The target is a DotI/IcmL family type IV secretion protein from Enterobacteriaceae.

Target sequence: TFGSMTLSEAFNLDFVHYRKQITTLAPRFSEAGFAGYVNALQASNILDTIKKEKFNLTTTIGAGTLVNQGQMENGIWFWKFQYPVRMRLVGQTSTRPEQAFIFEITVRRVDPRIKPGGMEISQMVSRNAASGT

Starting minibinder sequence: MSVDREYSLATDEPLTDEQLDEILRGLQAELRRDPRLSVTFIDGWLFVRDRQGVLRAQVGFFDPERVRIIARSDDEADRIFALISDLAREVQ

The two are predicted to dock like this:
């Protein structure tokens, strides 16, 4: 689906092409969504690890759960999904421990004349999952 | 309505990653001269909003030669690209 495909592309980044990979994803997000995504990569030191230490970010996206949907007051339809996500940074000679997260994303409708596909991620938040989840 | 444009830079030599960041920082400084705009730079990407927080433009490089500009119109995208072109000549 749109959400899981976007999360997979967003969090499977290689150290040679990460700039192109990230820039290619910008239209999948609202401005706030994309800024949040890039800021999360920066604040977590993932970008520095990829860029400076030549690590690849590898991620598995589990089955999503629709946890809410409806119309905003302006009539725009939205969906909220939760995804279990497992991430790992893999370097040339070392691999860091896998971390598990729960991502909650908000997907909303966009005029398909503005964005082909008619959807964008407007919010992305995450939290650590309990060990073994 | 917004437009999503991809532009190619003509440079004598390929730009380095540091030069790409320098171009985007220069663009941020130039756009901030307009007090009606709020310009945020997050590693590799530039976001331009008006005083109400409404998105006016998003700018980022794919690689040393290609830039994505999402703006309100073709004219606005072209103007931003013209600034980028000027800045690229300055970092050569």
């Amino acid at each position: 689906t749109f959400g899981s495909m976007t999360l997979s592309e967003a969090f499977n980044l290689d150290f040679v092409h990460y700039r192109k990979q990230i820039t290619t994803l910008a239209p999948r997000f609202s401005e706030a969504g994309f800024a949040g995504y890039v800021n999360a990569l920066q604040a977590s030191n993932i970008l520095d690890t990829i860029k400076k230490e030549k690590f690849n970010l590898t991620t598995t996206i589990g089955a999503g759960t629709l946890v809410n949907q409806g119309q905003m007051e302006n009539g725009i339809w939205f969906w909220k999904f939760q995804y279990p996500v497992r991430m790992r940074l893999v370097g040339q000679t070392s691999t860091r421990p896998e971390q598990a997260f729960i991502f909650e994303i908000t997907v909303r409708r966009v005029d398909p004349r503005i964005k082909p596909g008619g959807m964008e991620i407007s919010q992305m938040v995450s939290r650590n999952a309990a060990s073994g989840t | 309505m917004s437009v999503d444009r991809e532009y190619s830079l003509a440079t004598d030599e390929p730009l380095t990653d540091e030069q790409l960041d320098e171009i985007l920082r220069g663009l941020q400084a130039e756009l901030r001269r307009d007090p009606r705009l709020s310009v945020t730079f997050i590693d590799g990407w530039l976001f331009v909003r008006d005083r109400q927080g409404v998105l006016r433009a998003q700018v980022g490089f794919f690689d040393p030669e290609r830039v994505r500009i999402i703006a309100r119109s073709d004219d606005e995208a072209d103007r931003i690209f013209a600034l980028i072109s000027d800045l690229a000549r300055e970092v050569q």

All structures and outcomes here come from computational prediction, and no affinity has been measured.

The first step, L20→Y in the binder's first helix, is predicted to bind much more weakly. The leucine rests against the target's R19, whereas the tyrosine variant cannot be placed on the target with confidence. A larger side chain with a polar tip may fit poorly here, but without a reliable pose that is only an inference.

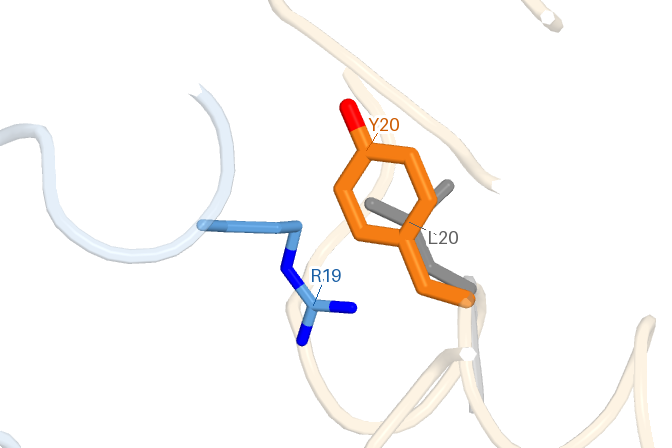
L20→Y beside the target's R19, with the variant laid onto the earlier pose (old side chain gray, new one orange, target residues blue). These views use one predicted model apiece and draw its polar contacts as dashes; the text counts only contacts that most of the models share.

Making D4→F and W45→Y together is expected to hurt badly. The binder's D4, on the first strand, only grazes the target's P27, while W45, on the third strand, hydrogen-bonds to the target's T23 and packs against T23, A26 and F34. The variant has no dependable pose, and neither change can be blamed individually.

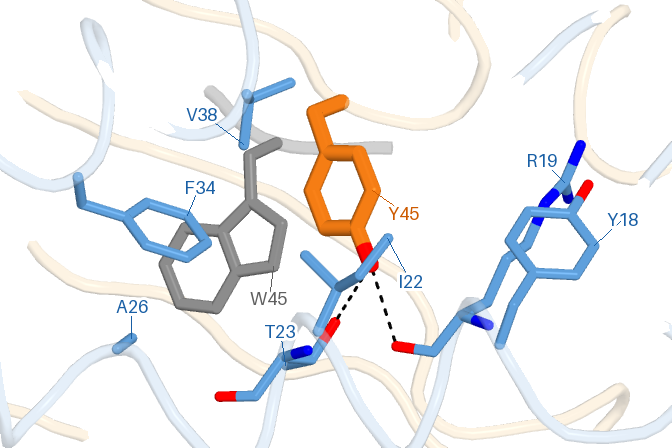
W45→Y with the target's Y18, R19, I22, T23, A26, F34 and V38.

P64→A, in a binder loop, ranks better, and this variant becomes the current lead. Neither proline nor alanine keeps a steady contact with the target, so the contacts do not explain the gain. Releasing proline's constraint on the backbone may let the neighboring strands settle more favorably.

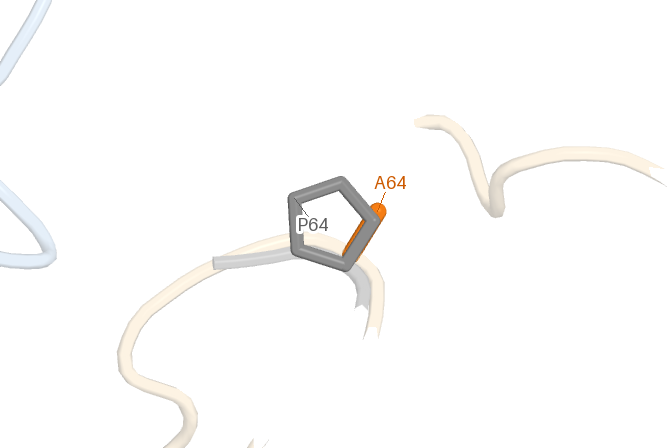
P64→A, with no target residue near enough to be drawn.

With F62→L on the binder's fourth strand, the modelled interaction gets much weaker. F62 makes a backbone-to-backbone hydrogen bond with the target's K20 and packs against K20 and T23. Leucine could in principle do both, yet no reliable pose emerges. The smaller side chain may support the interface less well among this particular set of neighbors.

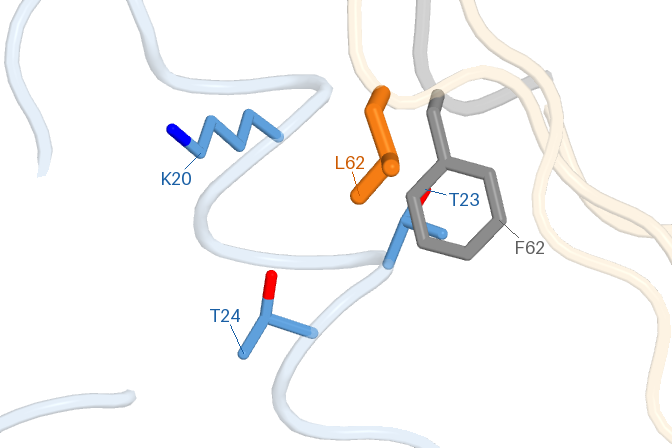
F62→L with the target's K20, T23 and T24.

The next step, D17→W in the first helix, is predicted to be strongly deleterious. In the current lead, the aspartate forms a salt bridge with the target's R19. Tryptophan removes the negative charge and adds a bulky ring, and either could be why the binding arrangement becomes uncertain.

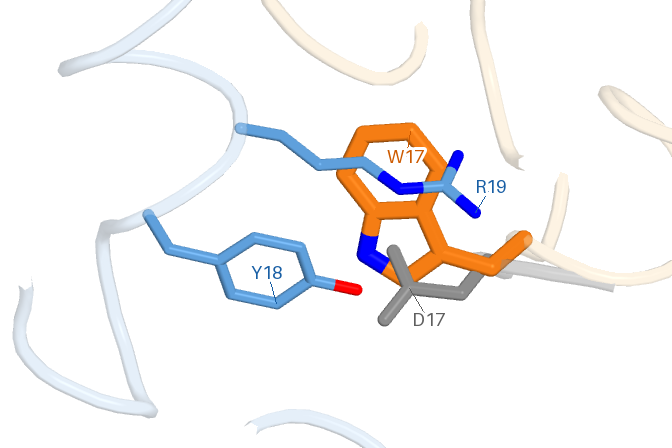
D17→W with the target's Y18 and R19.

R49→I, on the third strand, ranks worse. In the current lead the arginine merely brushes the target's A35, and isoleucine makes no lasting contact. So small a difference says little, but R49 forms a salt bridge with the target's E31 in the starting design, which suggests that a positive charge is useful near that glutamate.

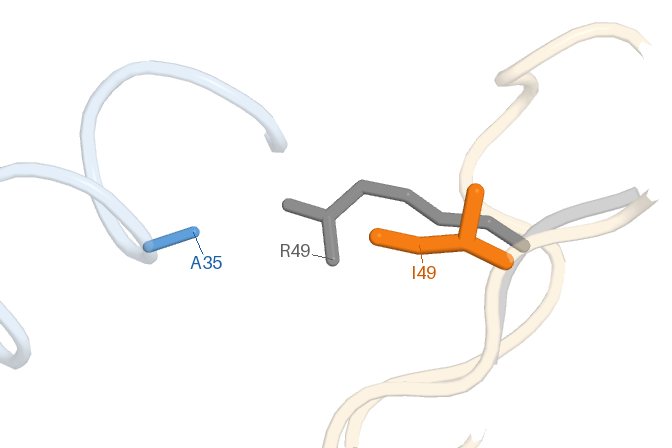
R49→I with the target's A35.

S2→Q, near the binder's N-terminus, is predicted to be neutral. The serine hydrogen-bonds to the target's E31, whereas the longer glutamine hardly touches it. That bond, made from a probably mobile end of the chain, appears to contribute little, and the current lead keeps its serine.

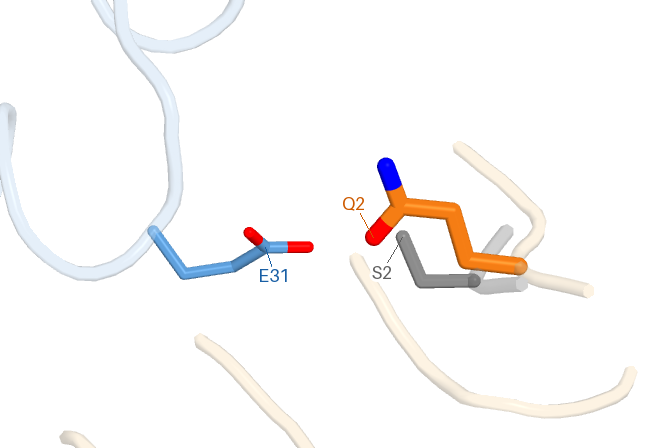
S2→Q with the target's E31.

The F62→P variant is predicted to bind far more weakly. The phenylalanine's packing on the target's K20 and T23, along with its backbone bond to K20, gives way to a complex with no trustworthy pose. Proline lacks an amide hydrogen and tends to distort strands, so it is plausibly a poor choice where the backbone itself meets the target.

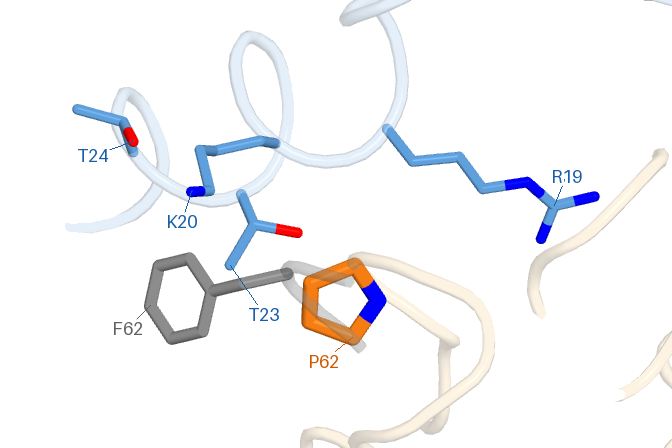
F62→P with the target's R19, K20, T23 and T24.

R68→F, on the fifth strand, is expected to hurt substantially. The arginine hydrogen-bonds to the backbone of the target's T23 and lies against T23 and P27. With phenylalanine the binder finds no well-defined position, perhaps because a broad, rigid ring cannot adapt to this stretch of the target's helix.

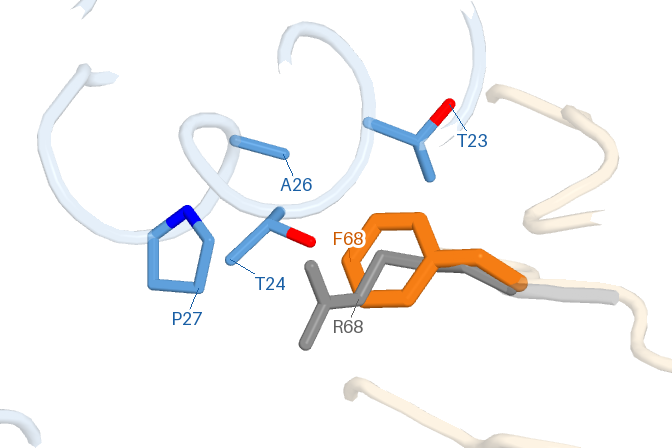
R68→F with the target's T23, T24, A26 and P27.

F62→D ranks far worse. The aspartate keeps the backbone bond to the target's K20 and still packs against K20 and T23. Elsewhere, the binder's W45 trades its packing on T23 for the target's Y18, R19 and I22, while the binder's L20 and D21 lose their contacts with R19. These shifts do not clearly account for the drop. One possibility is that partly burying a carboxylate costs more than the nearby lysine repays.

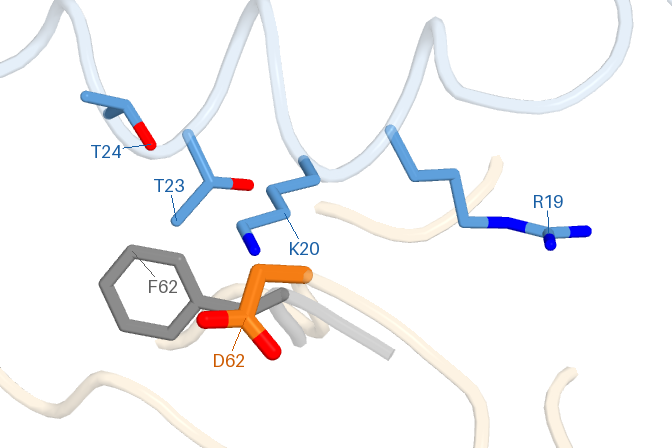
F62→D with the target's R19, K20, T23 and T24.

With R68→L, the modelled interaction gets much stronger, and the change joins P64→A in the current lead. Leucine still packs against the target's T23 but gives up arginine's hydrogen bond to the T23 backbone and its contact with P27. Meanwhile the binder's D43 gains a hydrogen bond and packing with the target's Y18, plus a salt bridge with R19. A compact aliphatic side chain probably seats better here than either a long charged one or an aromatic ring.

The binder's L20 and D21 again let go of R19, and W45 again stops packing on T23. Because the same losses accompany F62→D, they cannot by themselves decide the outcome.

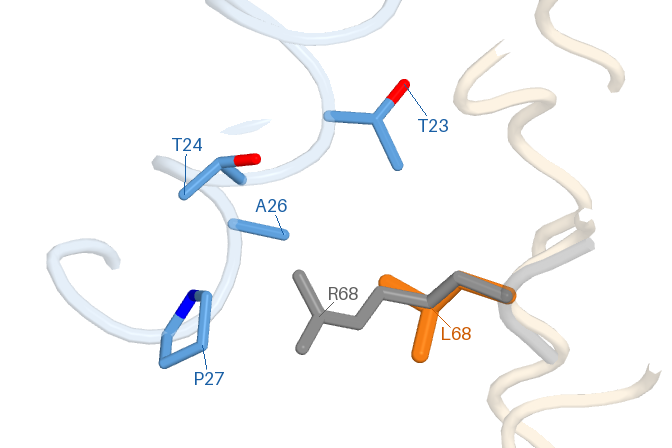
R68→L with the target's T23, T24, A26 and P27.

L20→F leaves predicted binding about the same and is not carried forward. The leucine now only skims the target's R19, and phenylalanine packs against it more fully. The binder's F47 also gains contact with the target's F34, but D17 loses its salt bridge to R19, so the effects may cancel. A ring is evidently tolerable here, although the contrast with tyrosine could reflect either the hydroxyl or the changes made since that step.

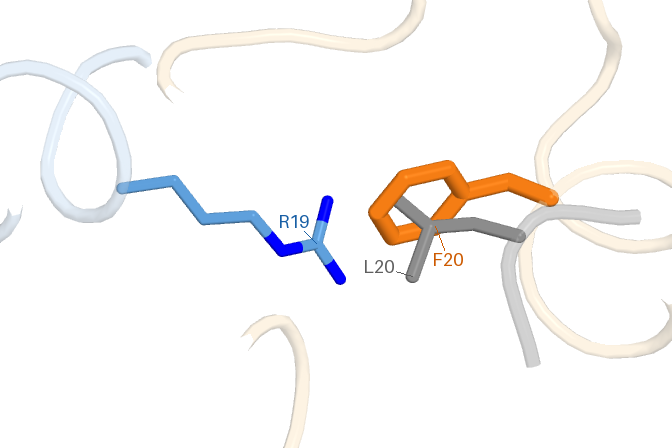
L20→F with the target's R19.

The step combining W45→Q and F62→L is predicted to bind more tightly, and both changes enter the current lead. Beforehand, W45 hydrogen-bonds to the target's T23 and spreads across its Y18, R19, I22, F34, V38 and L47. Glutamine keeps a hydrogen bond to T23 and packs on a smaller patch formed by T23, A26 and F34. L62 preserves the phenylalanine's backbone bond to K20 and its packing on K20 and T23.

The whole pose also shifts. The binder's M1 now lies against the target's R113, and S2 leaves E31 to hydrogen-bond with the backbone of R113 and I114, while the binder's I42 moves off the target's N39 and Q42. F62→L alone ranks far worse in the earlier design carrying W45 and R68, so its effect seems to depend on its neighbors. Neither change can be credited separately.

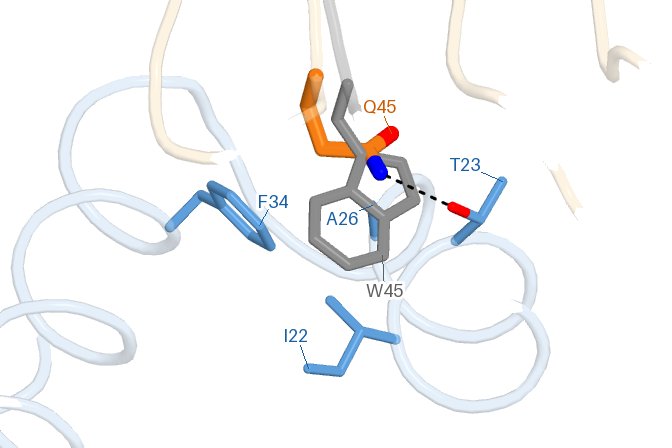
W45→Q with the target's I22, T23, A26 and F34, the old binder laid onto the new pose.

S2→H makes no appreciable difference to the ranking, so serine stays. It hydrogen-bonds to the backbone of the target's R113 and I114 and packs on I114. Histidine rests on the target's P116 instead, and the binder's M1 loses touch with R113. The N-terminus appears able to meet this loop in several ways of similar value.

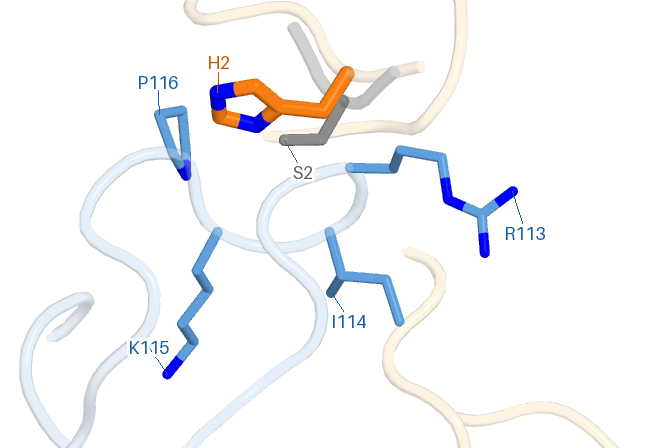
S2→H with the target's R113, I114, K115 and P116.

For R66→Q, on the fifth strand, the predicted effect is neutral. The arginine sits close to the like charge of the target's K20, while glutamine has no persistent target contact. Any repulsion is probably mild, as it often is between flexible side chains exposed to water, and the current lead retains R66.

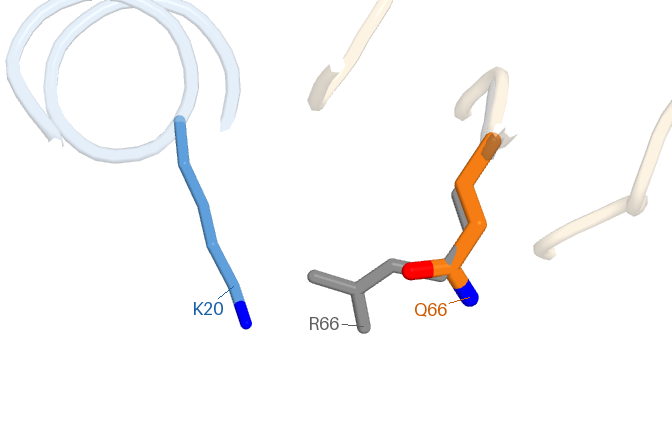
R66→Q with the target's K20.

M1→D is expected neither to help nor to hurt, and it is not adopted. Methionine packs against the target's P112 and R113, and aspartate keeps only the R113 contact. No salt bridge appears despite the opposite charges, perhaps because the chain end is too mobile to hold one.

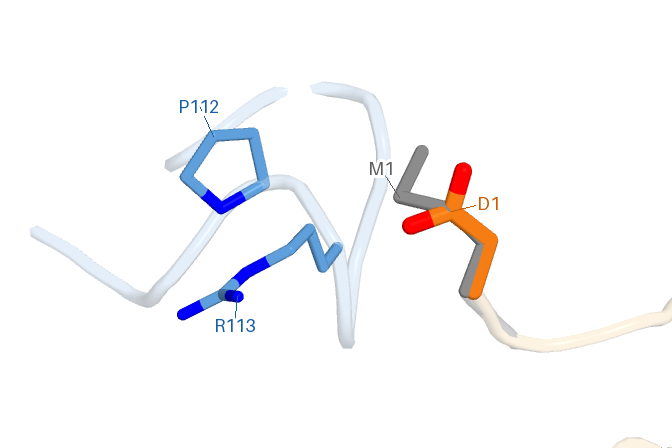
M1→D with the target's P112 and R113.

The best design overall carries W45→Q, F62→L, P64→A and R68→L. It ranks far better than the starting design, and its interface is predicted with confidence.

Final sequence: MSVDREYSLATDEPLTDEQLDEILRGLQAELRRDPRLSVTFIDGQLFVRDRQGVLRAQVGFLDAERVLIIARSDDEADRIFALISDLAREVQ

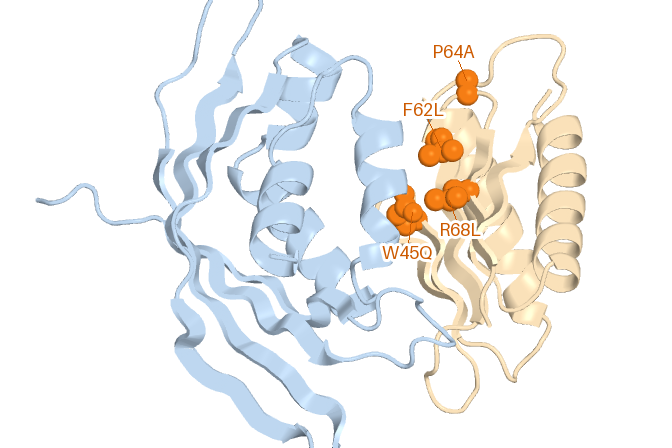
The whole final complex, with the target pale blue, the binder pale orange and the side chains that differ from the start as orange spheres.

The predictions favor a binder that lays its strands across the target's helical surface around K20, T23, A26, P27, F34 and V38. The target's T23 is central, hydrogen-bonding to the binder's Q45 and the backbone of F61 while Q45, L62 and L68 pack against it. Binder position 68 is best served by leucine, the largest predicted gain from a single change. Position 62 appears to need a hydrophobic side chain on a backbone able to bond with the target's K20: phenylalanine alongside W45, or leucine alongside Q45 and L68. The binder's I42 and F47 supply nonpolar cover around the target's F34, and I70 covers P27, though none of these is varied.

Around that core, the predictions favor complementary charges, with the binder's D17 and D21 facing the target's R19 and its R49 facing E31. Alanine is preferred to proline at binder position 64, while positions 1, 2 and 66 tolerate the changes tried, as does position 20 with phenylalanine. The changes to avoid, on these predictions, are proline or aspartate at 62, phenylalanine at 68, tryptophan at 17, isoleucine at 49 and, at least in the starting context, tyrosine at 20 or the pairing of D4→F with W45→Y.